Antibody Recognition of a Bacterial HicA-Family Toxin

The target was a bacterial addiction module toxin of the HicA family, the toxic half of a toxin-antitoxin pair. The binder was an antibody Fv, made of a heavy (H:) and a light (L:) variable domain. Structures and binding outcomes alike were computed, the outcomes judged from the modelled interface, and nothing was measured.

Target sequence: MSDCSGRTGQELSRALEKIGFRVLRRRDEYLYLRHPDGRSTTVPTRDGERIGPGLLALILRDCELWRRQLAELL

Starting design: VH: EVQLVESGGGLVQPGGSLRLSCVASGLTIDDYDISWVRQAPGKGLEWVSAIMRNTGTTYYSDSVKGRFTISRDSSMNTLYLQMDSLRVEDTAVYFCARDPPRNYDYDSGGGVALAYWGQGTLVTVSS VL: QSVVTQPPSVSAAPGQKVTISCSGGSFDDEYVLISWYQQLPGTAPKLLIYDNNKRASGIPDRFSGSKSGTSATLDITGLQTGDEADYYCGTFDSSSPEIVFGGGTKLTVL

The predicted pose of the binder on its target:
Amino acid sequence: MSDCSGRTGQELSRALEKIGFRVLRRRDEYLYLRHPDGRSTTVPTRDGERIGPGLLALILRDCELWRRQLAELL
Amino acid sequence: EVQLVESGGGLVQPGGSLRLSCVASGLTIDDYDISWVRQAPGKGLEWVSAIMRNTGTTYYSDSVKGRFTISRDSSMNTLYLQMDSLRVEDTAVYFCARDPPRNYDYDSGGGVALAYWGQGTLVTVSS
Amino acid sequence: QSVVTQPPSVSAAPGQKVTISCSGGSFDDEYVLISWYQQLPGTAPKLLIYDNNKRASGIPDRFSGSKSGTSATLDITGLQTGDEADYYCGTFDSSSPEIVFGGGTKLTVL
């Protein structure tokens, strides 16, 4: 079982910031994050809501980040 | 209209080389992670290689690692697969395919799958 | 590379329901996501289902997918002769961009 399960958008956003992503834009329910090398993603941040597996896979793919690497950042 | 069109297939001897092309229209190839997938005659699908859209990092199945090179040319809107040291077991139809459009909706998600496929180009490796 | 298993063939009459299975040892993991592809004779594969149970654009609701335990299924109801094709499951576990396909299932409508 991966430590990535059940994570919120806030937790994911904080993990991405540790590797150089920056929050560039905030909306009521979403954060837009950009890395200096051009990678970008959108992370939903409704309070208390967990990121589902499909959306998490998409965000990881955008970030070119794999499950083991993300687990190390959480 | 979105299209992916493969070309460059043909007959080649074992040990030979071929370069496949996948020309995109109606989309910019740099906006997608794109894969090559192959299918030997009468057999199933096998993922071969992918190139990541932002970093250009490349990935290969173990069966082709060291022999095949994926690349792209943004000015030609074209993906390539350079195939060297070809073997009989590389005989297949080669498809290029890309992921679905991004959708960050909490309920629907965009998913990671091969949503659009070209029609393929046949590579035959035979003496 | 992980092994993903499908029955080699299934058959059913027009109007009936058919279920195509796909199994793998890693399917218990919620991060392992299943997609389904239809390949009509002589054509490229077409995406039917992604993220285990979501239909791709333009796919009718008589196609549905699910994943439970070590197994995933594609259900086709109201079977039509035009559904005769090969069906593949693809697995994605977020360890790389690789999709691992099952061996395929030939559906005969008779």

Binder residues are numbered sequentially along each chain, and residues without a prefix belong to the target. The starting design sat on a surface rich in arginine, with two acidic residues and an apolar strip. In the heavy chain, H:Asp33 formed a salt bridge with Arg61, while H:Arg53 and H:Arg102 both paired with Asp62. H:Met52 and H:Thr55 lay against Glu64, and H:Tyr59 against Trp66. From CDR-H3, H:Tyr104 covered Thr42 and H:Tyr106 reached Pro44 and Leu55. In the light chain, L:Asp29 formed a salt bridge with Arg67, L:Tyr31 and L:Leu33 covered Leu56 and Pro53, and L:Ser94 met Arg67 backbone to backbone. This design was the first template.

The first variant, H:Y106W + L:S96P, was predicted to bind far more weakly than the template, which was kept. H:Tyr106 in CDR-H3 had packed against Pro44 and Leu55, whereas L:Ser96 in CDR-L3 had made only slight contact with Trp66. The variant could not be placed reliably, so its contacts cannot explain the loss or divide it between the two mutations.

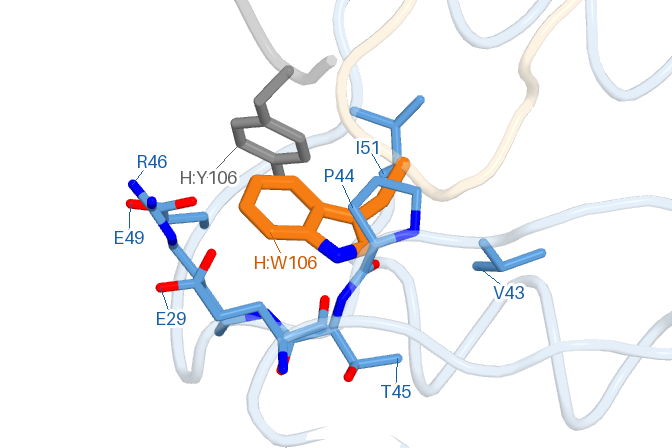
Close-up of H:Y106W, laid onto the earlier design's pose, with the old side chain in gray, the new one in orange and target residues Glu29, Val43, Pro44, Thr45, Arg46, Glu49 and Ile51 in blue. Throughout, dashed lines are the polar contacts of just the one model drawn; only those that persist from model to model count as bonds in the text.

At the same CDR-H3 position, H:Y106R improved predicted binding, and this variant became the template. H:Arg106 kept the contact with Pro44 and added a salt bridge with Glu49, though it also lay near the like charge of Arg46. The new pairing with Glu49 probably outweighed that repulsion. Nearby, H:Tyr104 gained contact with Leu55 and L:Phe92 with Ala57.

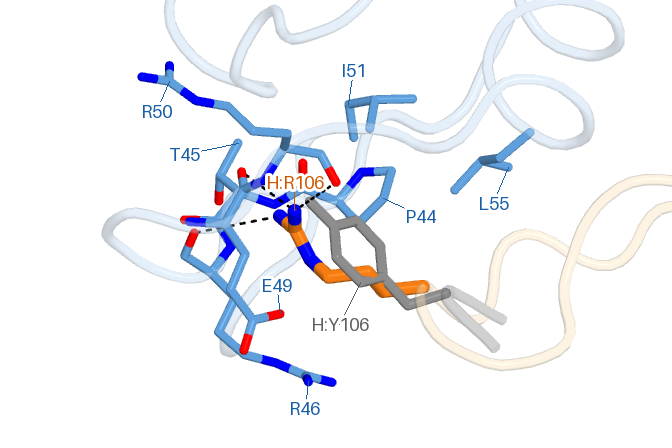
Close-up of H:Y106R, with target residues Pro44, Thr45, Arg46, Glu49, Arg50, Ile51 and Leu55 drawn.

Two CDR-H2 mutations came next, H:R53Y + H:T57I, and predicted binding was greatly reduced; the template stood. H:Arg53 had formed a salt bridge with Asp62, and H:Thr57 had packed against Glu64. Neither tyrosine nor isoleucine carries a charge to replace the arginine's, which may have contributed, but no dependable pose was available to test this.

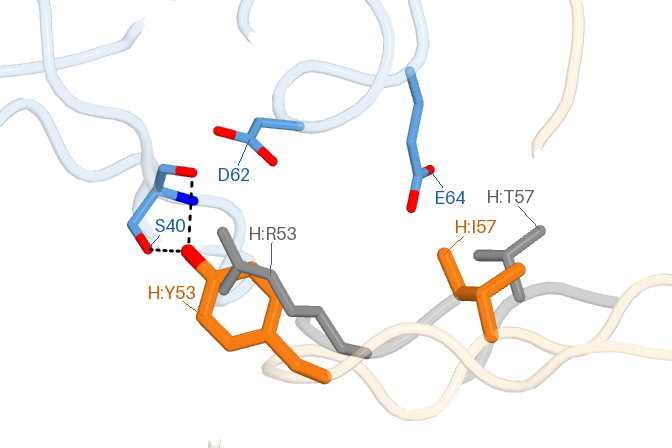
Close-up of H:R53Y + H:T57I, with target residues Ser40, Asp62 and Glu64 drawn.

With H:R53K + L:D29S, predicted binding was essentially unchanged, and the template was retained. H:Lys53 kept the positive charge but only grazed Asp62, and L:Ser29 in CDR-L1 lost the salt bridge with Arg67. L:Tyr31 also left Leu56. The two salt bridges may have been worth little here, although opposing effects could have cancelled.

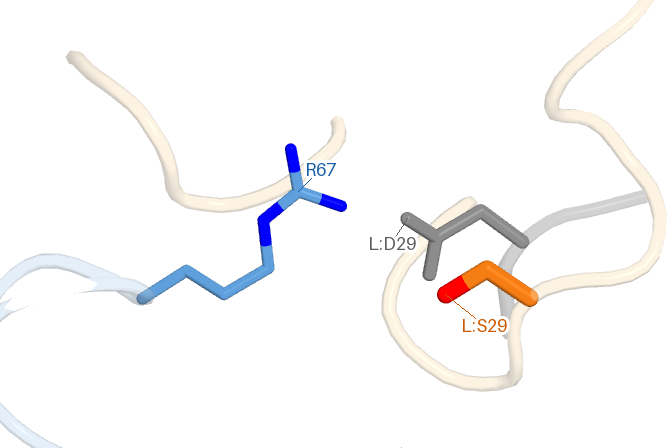
Close-up of L:D29S, with target residue Arg67 drawn.

The variant H:Y104T + L:L33V was predicted to bind far more weakly, so the template did not change. In CDR-H3, H:Tyr104 had packed on Thr42, Leu55, Leu58 and Asp62 and hydrogen-bonded to Asp62; H:Thr104 touched only Tyr32. L:Val33 in CDR-L1 still packed on Pro53 and added Ala57. Threonine's smaller size may explain the lost heavy-chain contacts, but the pair does not isolate its effect.

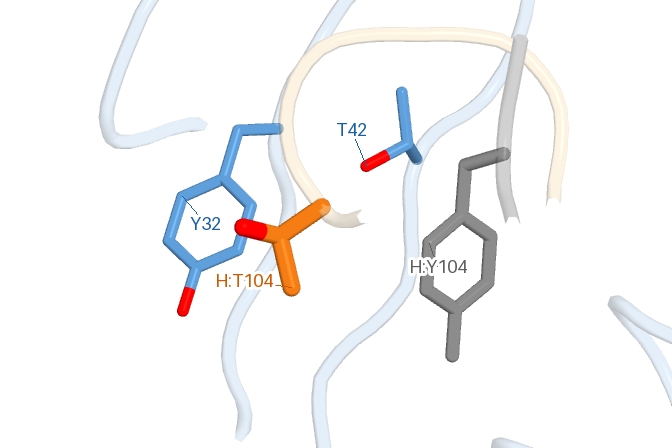
Close-up of H:Y104T, the old binder laid onto the new pose, with target residues Tyr32 and Thr42 drawn.

Two neighbouring CDR-H3 glycines were replaced in H:G110W + H:G111L, and predicted binding fell sharply; the template remained in place. The glycines had made only light contact around Gly54, Leu55 and Leu58. H:Trp110 packed on Leu58, yet H:Tyr104 lost Leu55 and H:Asp33 came close to the like-charged Glu64. The added bulk may have disturbed the fit around it.

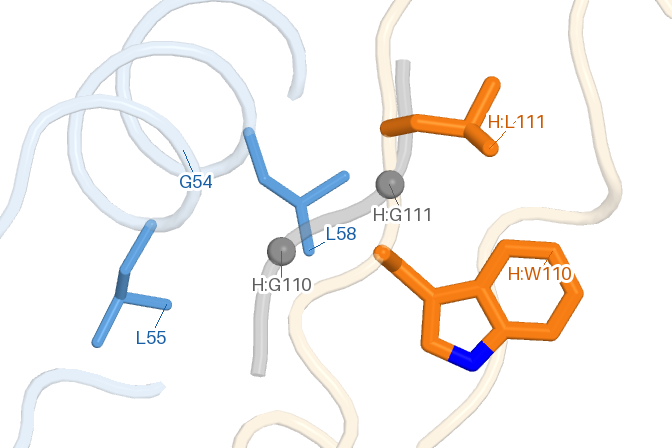
Close-up of H:G110W + H:G111L, with target residues Gly54, Leu55 and Leu58 drawn.

A smaller change at the first glycine was paired with a light-chain one in H:G110A + L:Y31K, which was also predicted to bind far more weakly than the template, again retained. L:Tyr31 in CDR-L1 had packed on Leu56, an apolar neighbour that suits an aromatic ring better than a charged lysine. That is a plausible reason, but the new pose was too uncertain to confirm it or to clear the alanine.

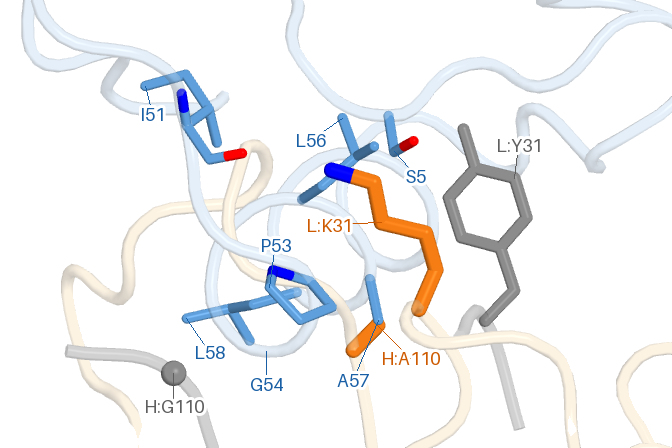
Close-up of L:Y31K + H:G110A, laid onto the earlier design's pose, with target residues Ser5, Ile51, Pro53, Gly54, Leu56, Ala57 and Leu58 drawn.

For H:T57A + L:L33Y, predicted binding was much reduced, and the template carried on. H:Thr57 had packed on Glu64 and L:Leu33 on Pro53; their replacements held no steady contact with the target. The whole binder shifted, losing the H:Arg53 salt bridge with Asp62 and the H:Tyr104 contact with Thr42. Tyrosine's greater size at L:33 may have forced the move, but alanine's part is unresolved.

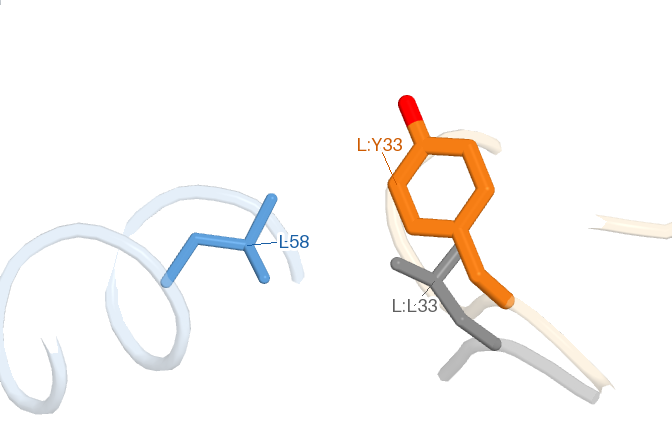
Close-up of L:L33Y, the old binder laid onto the new pose, with target residue Leu58 drawn.

The variant H:T57Y + L:P97F was predicted to bind far more weakly, leaving the template as it was. H:Thr57 had lain against Glu64, and L:Pro97 in CDR-L3 against Trp66. Both new side chains were larger and aromatic, but without a trustworthy pose the contacts do not show which one, if either, failed to fit.

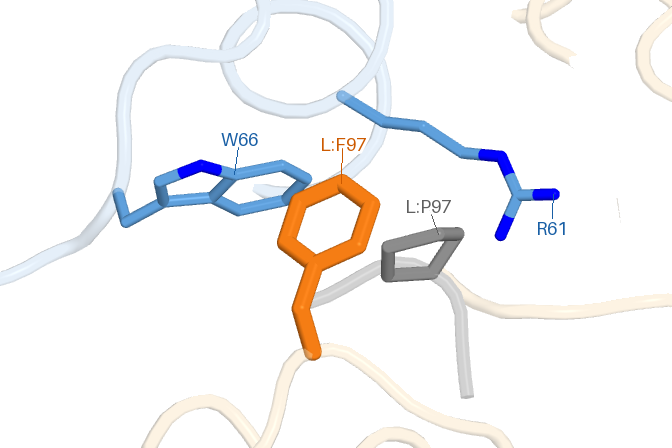
Close-up of L:P97F, laid onto the earlier design's pose, with target residues Arg61 and Trp66 drawn.

Predicted binding was reduced, though less drastically, by H:G110D + L:S94Y, and the template was kept. H:Asp110 made the same faint contacts as the glycine. L:Tyr94 lost the backbone hydrogen bond and the packing at Arg67, touching Ala57, Leu60 and Arg67 only lightly. H:Tyr59 also left Trp66. The tyrosine's bulk may have pushed this loop away from Arg67.

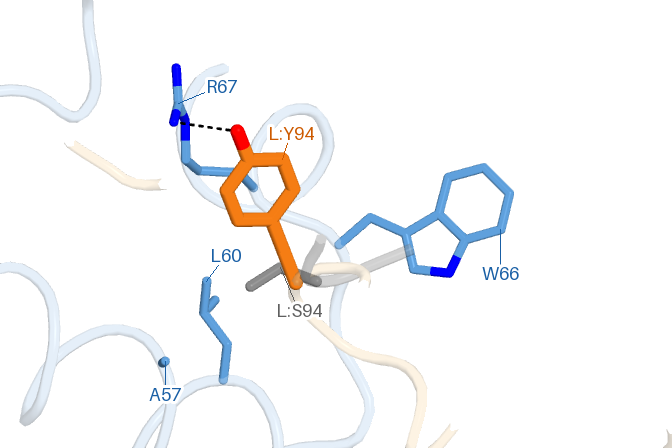
Close-up of L:S94Y, with target residues Ala57, Leu60, Trp66 and Arg67 drawn.

A single CDR-H3 mutation, H:R102Y, was predicted to weaken binding greatly, so it was not carried forward. H:Arg102 had packed on Leu58 and formed a salt bridge with Asp62, despite lying near the like charge of Arg61. H:Tyr102 packed on Arg61 instead, the pose moved, and H:Tyr104 lost Thr42 and Leu55. In this template, losing the positive charge opposite Asp62 was probably costly.

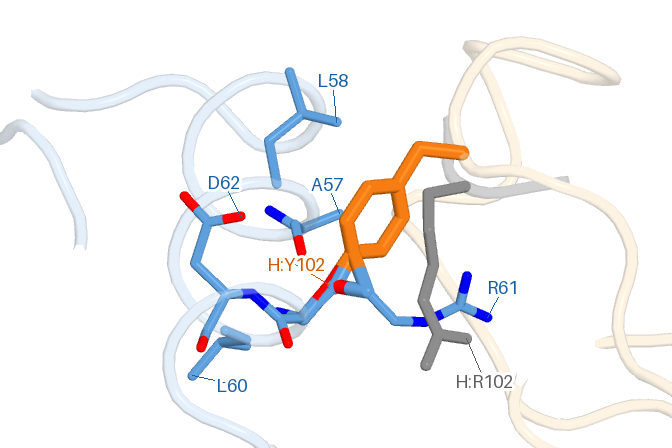
Close-up of H:R102Y, the old binder laid onto the new pose, with target residues Ala57, Leu58, Leu60, Arg61 and Asp62 drawn.

Two hydroxyl groups were removed in H:Y59F + H:Y104F, and the variant was predicted to bind far more weakly; the template held. H:Tyr59 had hydrogen-bonded to Glu64 and H:Tyr104 to Asp62. H:Phe59 still packed on Trp66, but H:Phe104 found no steady contact. Phenylalanine cannot make those side-chain hydrogen bonds, a likely contributor, though the two losses cannot be separated.

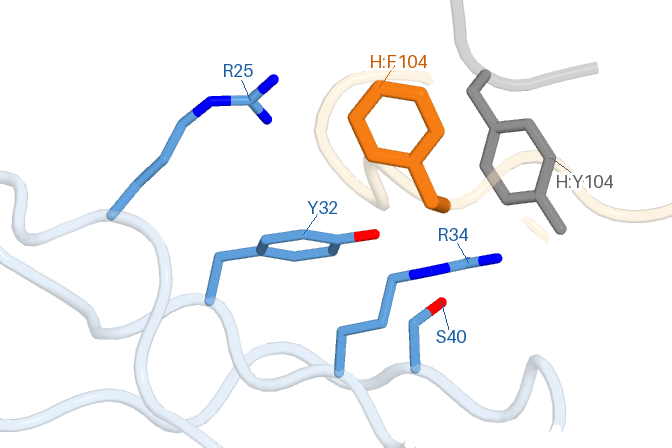
Close-up of H:Y104F, the old binder laid onto the new pose, with target residues Arg25, Tyr32, Arg34 and Ser40 drawn.

The lone light-chain mutation L:Y31F left predicted binding about the same, and the template was not replaced. L:Phe31 packed on Cys4, Pro53, Leu56 and Arg67, a wider set than the tyrosine's Leu56, while L:Phe92 lost Ala57. The aromatic ring appeared to matter more than the hydroxyl in this setting.

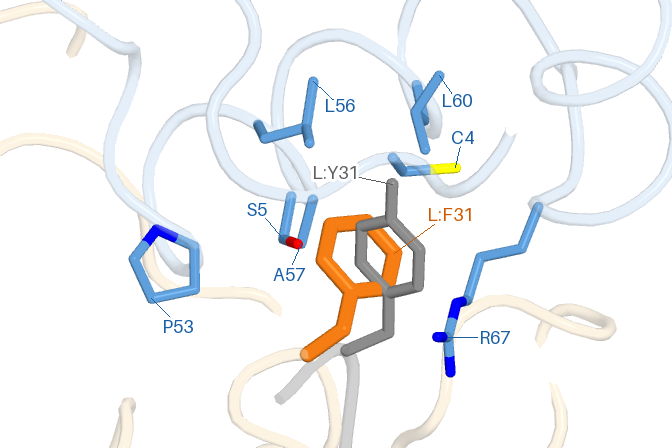
Close-up of L:Y31F, with target residues Cys4, Ser5, Pro53, Leu56, Ala57, Leu60 and Arg67 drawn.

With H:G110R + L:V32F, binding was predicted to be weaker, and the template continued unchanged. H:Arg110 gained a salt bridge with Asp62 and a hydrogen bond to the backbone of Thr42, while L:Phe32 packed on Pro53 and Gly54. Yet the pose shifted: H:Arg53 lost Asp62 and H:Arg102 lost Leu58. The new contacts may have come at the expense of established ones.

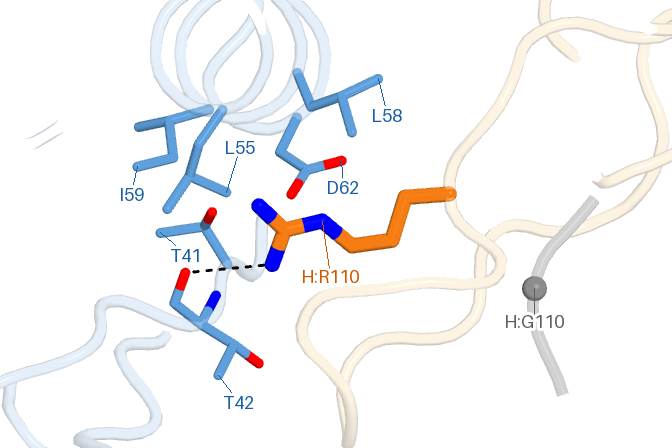
Close-up of H:G110R, the old binder laid onto the new pose, with target residues Thr41, Thr42, Leu55, Leu58, Ile59 and Asp62 drawn.

The variant H:M52T + L:Y31F was predicted to bind more weakly than the template, which was retained. H:Met52 in CDR-H2 had packed on Glu64; H:Thr52 hydrogen-bonded to it instead, while H:Tyr59 lost its own hydrogen bond there. Since L:Y31F alone had been neutral, the threonine is the likelier source of the loss, perhaps because it is shorter than methionine.

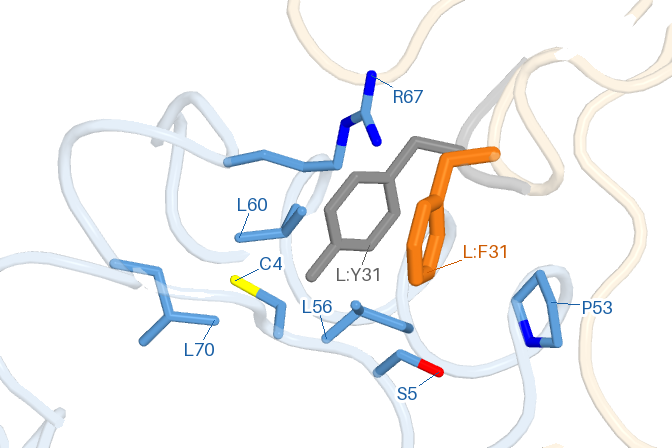
Close-up of L:Y31F, with target residues Cys4, Ser5, Pro53, Leu56, Leu60, Arg67 and Leu70 drawn.

Predicted binding dropped steeply with H:R102G + L:S95F, and the template stayed. H:Gly102 only brushed Asp62, having no side chain to replace the arginine's salt bridge. L:Phe95 in CDR-L3 exchanged a slight contact with Trp66 for one with Arg67. The pose shifted, and H:Arg53 and H:Tyr104 lost Asp62 and Thr42. Loss of the arginine probably contributed, but the phenylalanine's share is unknown.

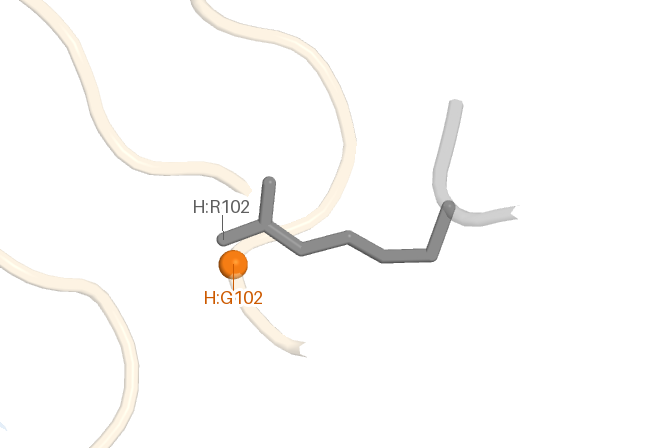
Close-up of H:R102G, the old binder laid onto the new pose, with no target residue close enough to be drawn.

Two adjacent CDR-L3 serines became acidic in L:S94D + L:S95D, which was predicted to bind more tightly and became the template. L:Asp95 formed a salt bridge with Arg68, and L:Asp94 packed on Arg67. Backbone hydrogen bonds from L:94 and L:Asp93 to Arg67 were lost, as was the H:Tyr59 bond to Glu64. Negative charge beside two arginines probably compensated, though the pair was not separated.

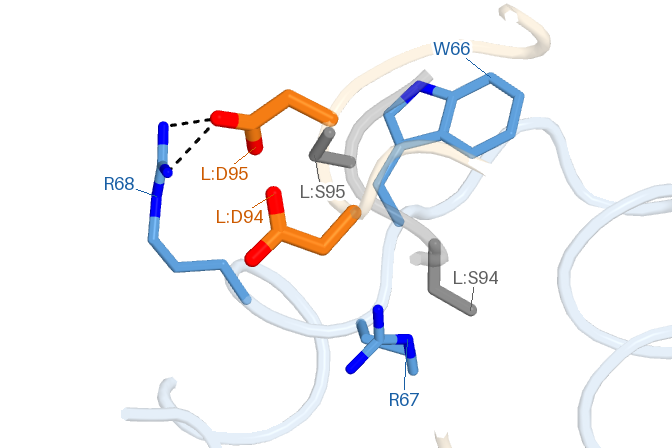
Close-up of L:S94D + L:S95D, the old binder laid onto the new pose, with target residues Trp66, Arg67 and Arg68 drawn.

The variant H:D33R + H:R102Y was predicted to bind more tightly than this template and replaced it. H:Asp33 in CDR-H1 had formed a salt bridge with Arg61; H:Arg33 packed on that residue despite the like charge, as did H:Tyr102 and H:Asp99. The backbones of H:Asn54 and H:Thr55 gained hydrogen bonds to Glu64, while H:Arg53 lost Asp62. H:Asp99, being acidic, may have offset the lost H:Asp33 pairing. H:R102Y had failed alone in an earlier template, so its effect evidently depended on context.

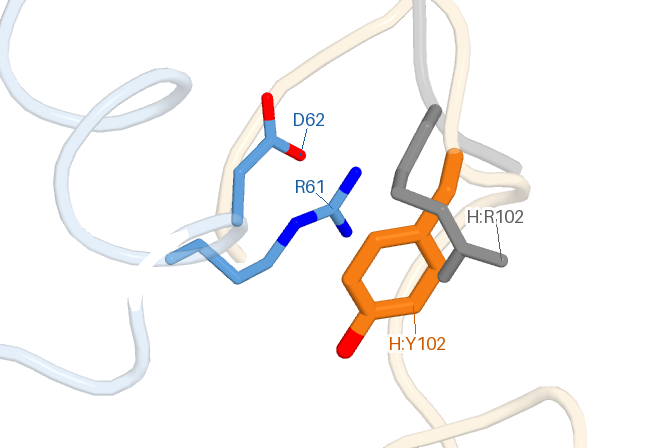
Close-up of H:R102Y, the old binder laid onto the new pose, with target residues Arg61 and Asp62 drawn.

This last variant was the best overall, predicted to bind far more tightly than the starting design. It carried H:D33R, H:R102Y, H:Y106R, L:S94D and L:S95D.

Final design: VH: EVQLVESGGGLVQPGGSLRLSCVASGLTIDDYRISWVRQAPGKGLEWVSAIMRNTGTTYYSDSVKGRFTISRDSSMNTLYLQMDSLRVEDTAVYFCARDPPYNYDRDSGGGVALAYWGQGTLVTVSS VL: QSVVTQPPSVSAAPGQKVTISCSGGSFDDEYVLISWYQQLPGTAPKLLIYDNNKRASGIPDRFSGSKSGTSATLDITGLQTGDEADYYCGTFDDDSPEIVFGGGTKLTVL

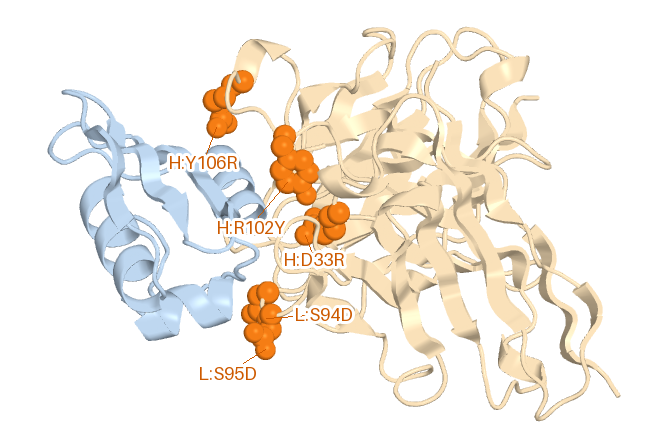
The whole final complex, with the target in pale blue, the binder in pale orange and the side chains that differ from the start as orange spheres.

The predictions favor a binder that answers this target's charges while keeping its aromatic and apolar contacts. Around Arg67 and Arg68, acidic side chains at L:94 and L:95 suit the surface as a pair; bulky aromatic replacements there appeared only in weaker variants. Arg61 is best met by the final combination of H:Arg33, H:Tyr102 and H:Asp99. H:Tyr102 should not be introduced beside H:Asp33 on the assumption that it works alone. H:Arg106 is favored over tyrosine, with Glu49 its likely partner on first introduction, although the final model shows it packing on Leu55.

H:Tyr104 is worth keeping, since both threonine and phenylalanine accompanied large losses, though always with a second mutation. L:31 needs an aromatic ring, and phenylalanine was tolerated. L:Leu33 against Pro53, and H:Tyr59 and L:Pro97 against Trp66, are also best left alone, as is H:Met52 near Glu64. H:Thr57 and H:Gly110 deserve caution: every replacement tried was in a weaker variant, but never by itself. Finally, a new salt bridge is not enough if it shifts the pose, and losing one is not always costly, as the neutral H:R53K + L:D29S variant suggests.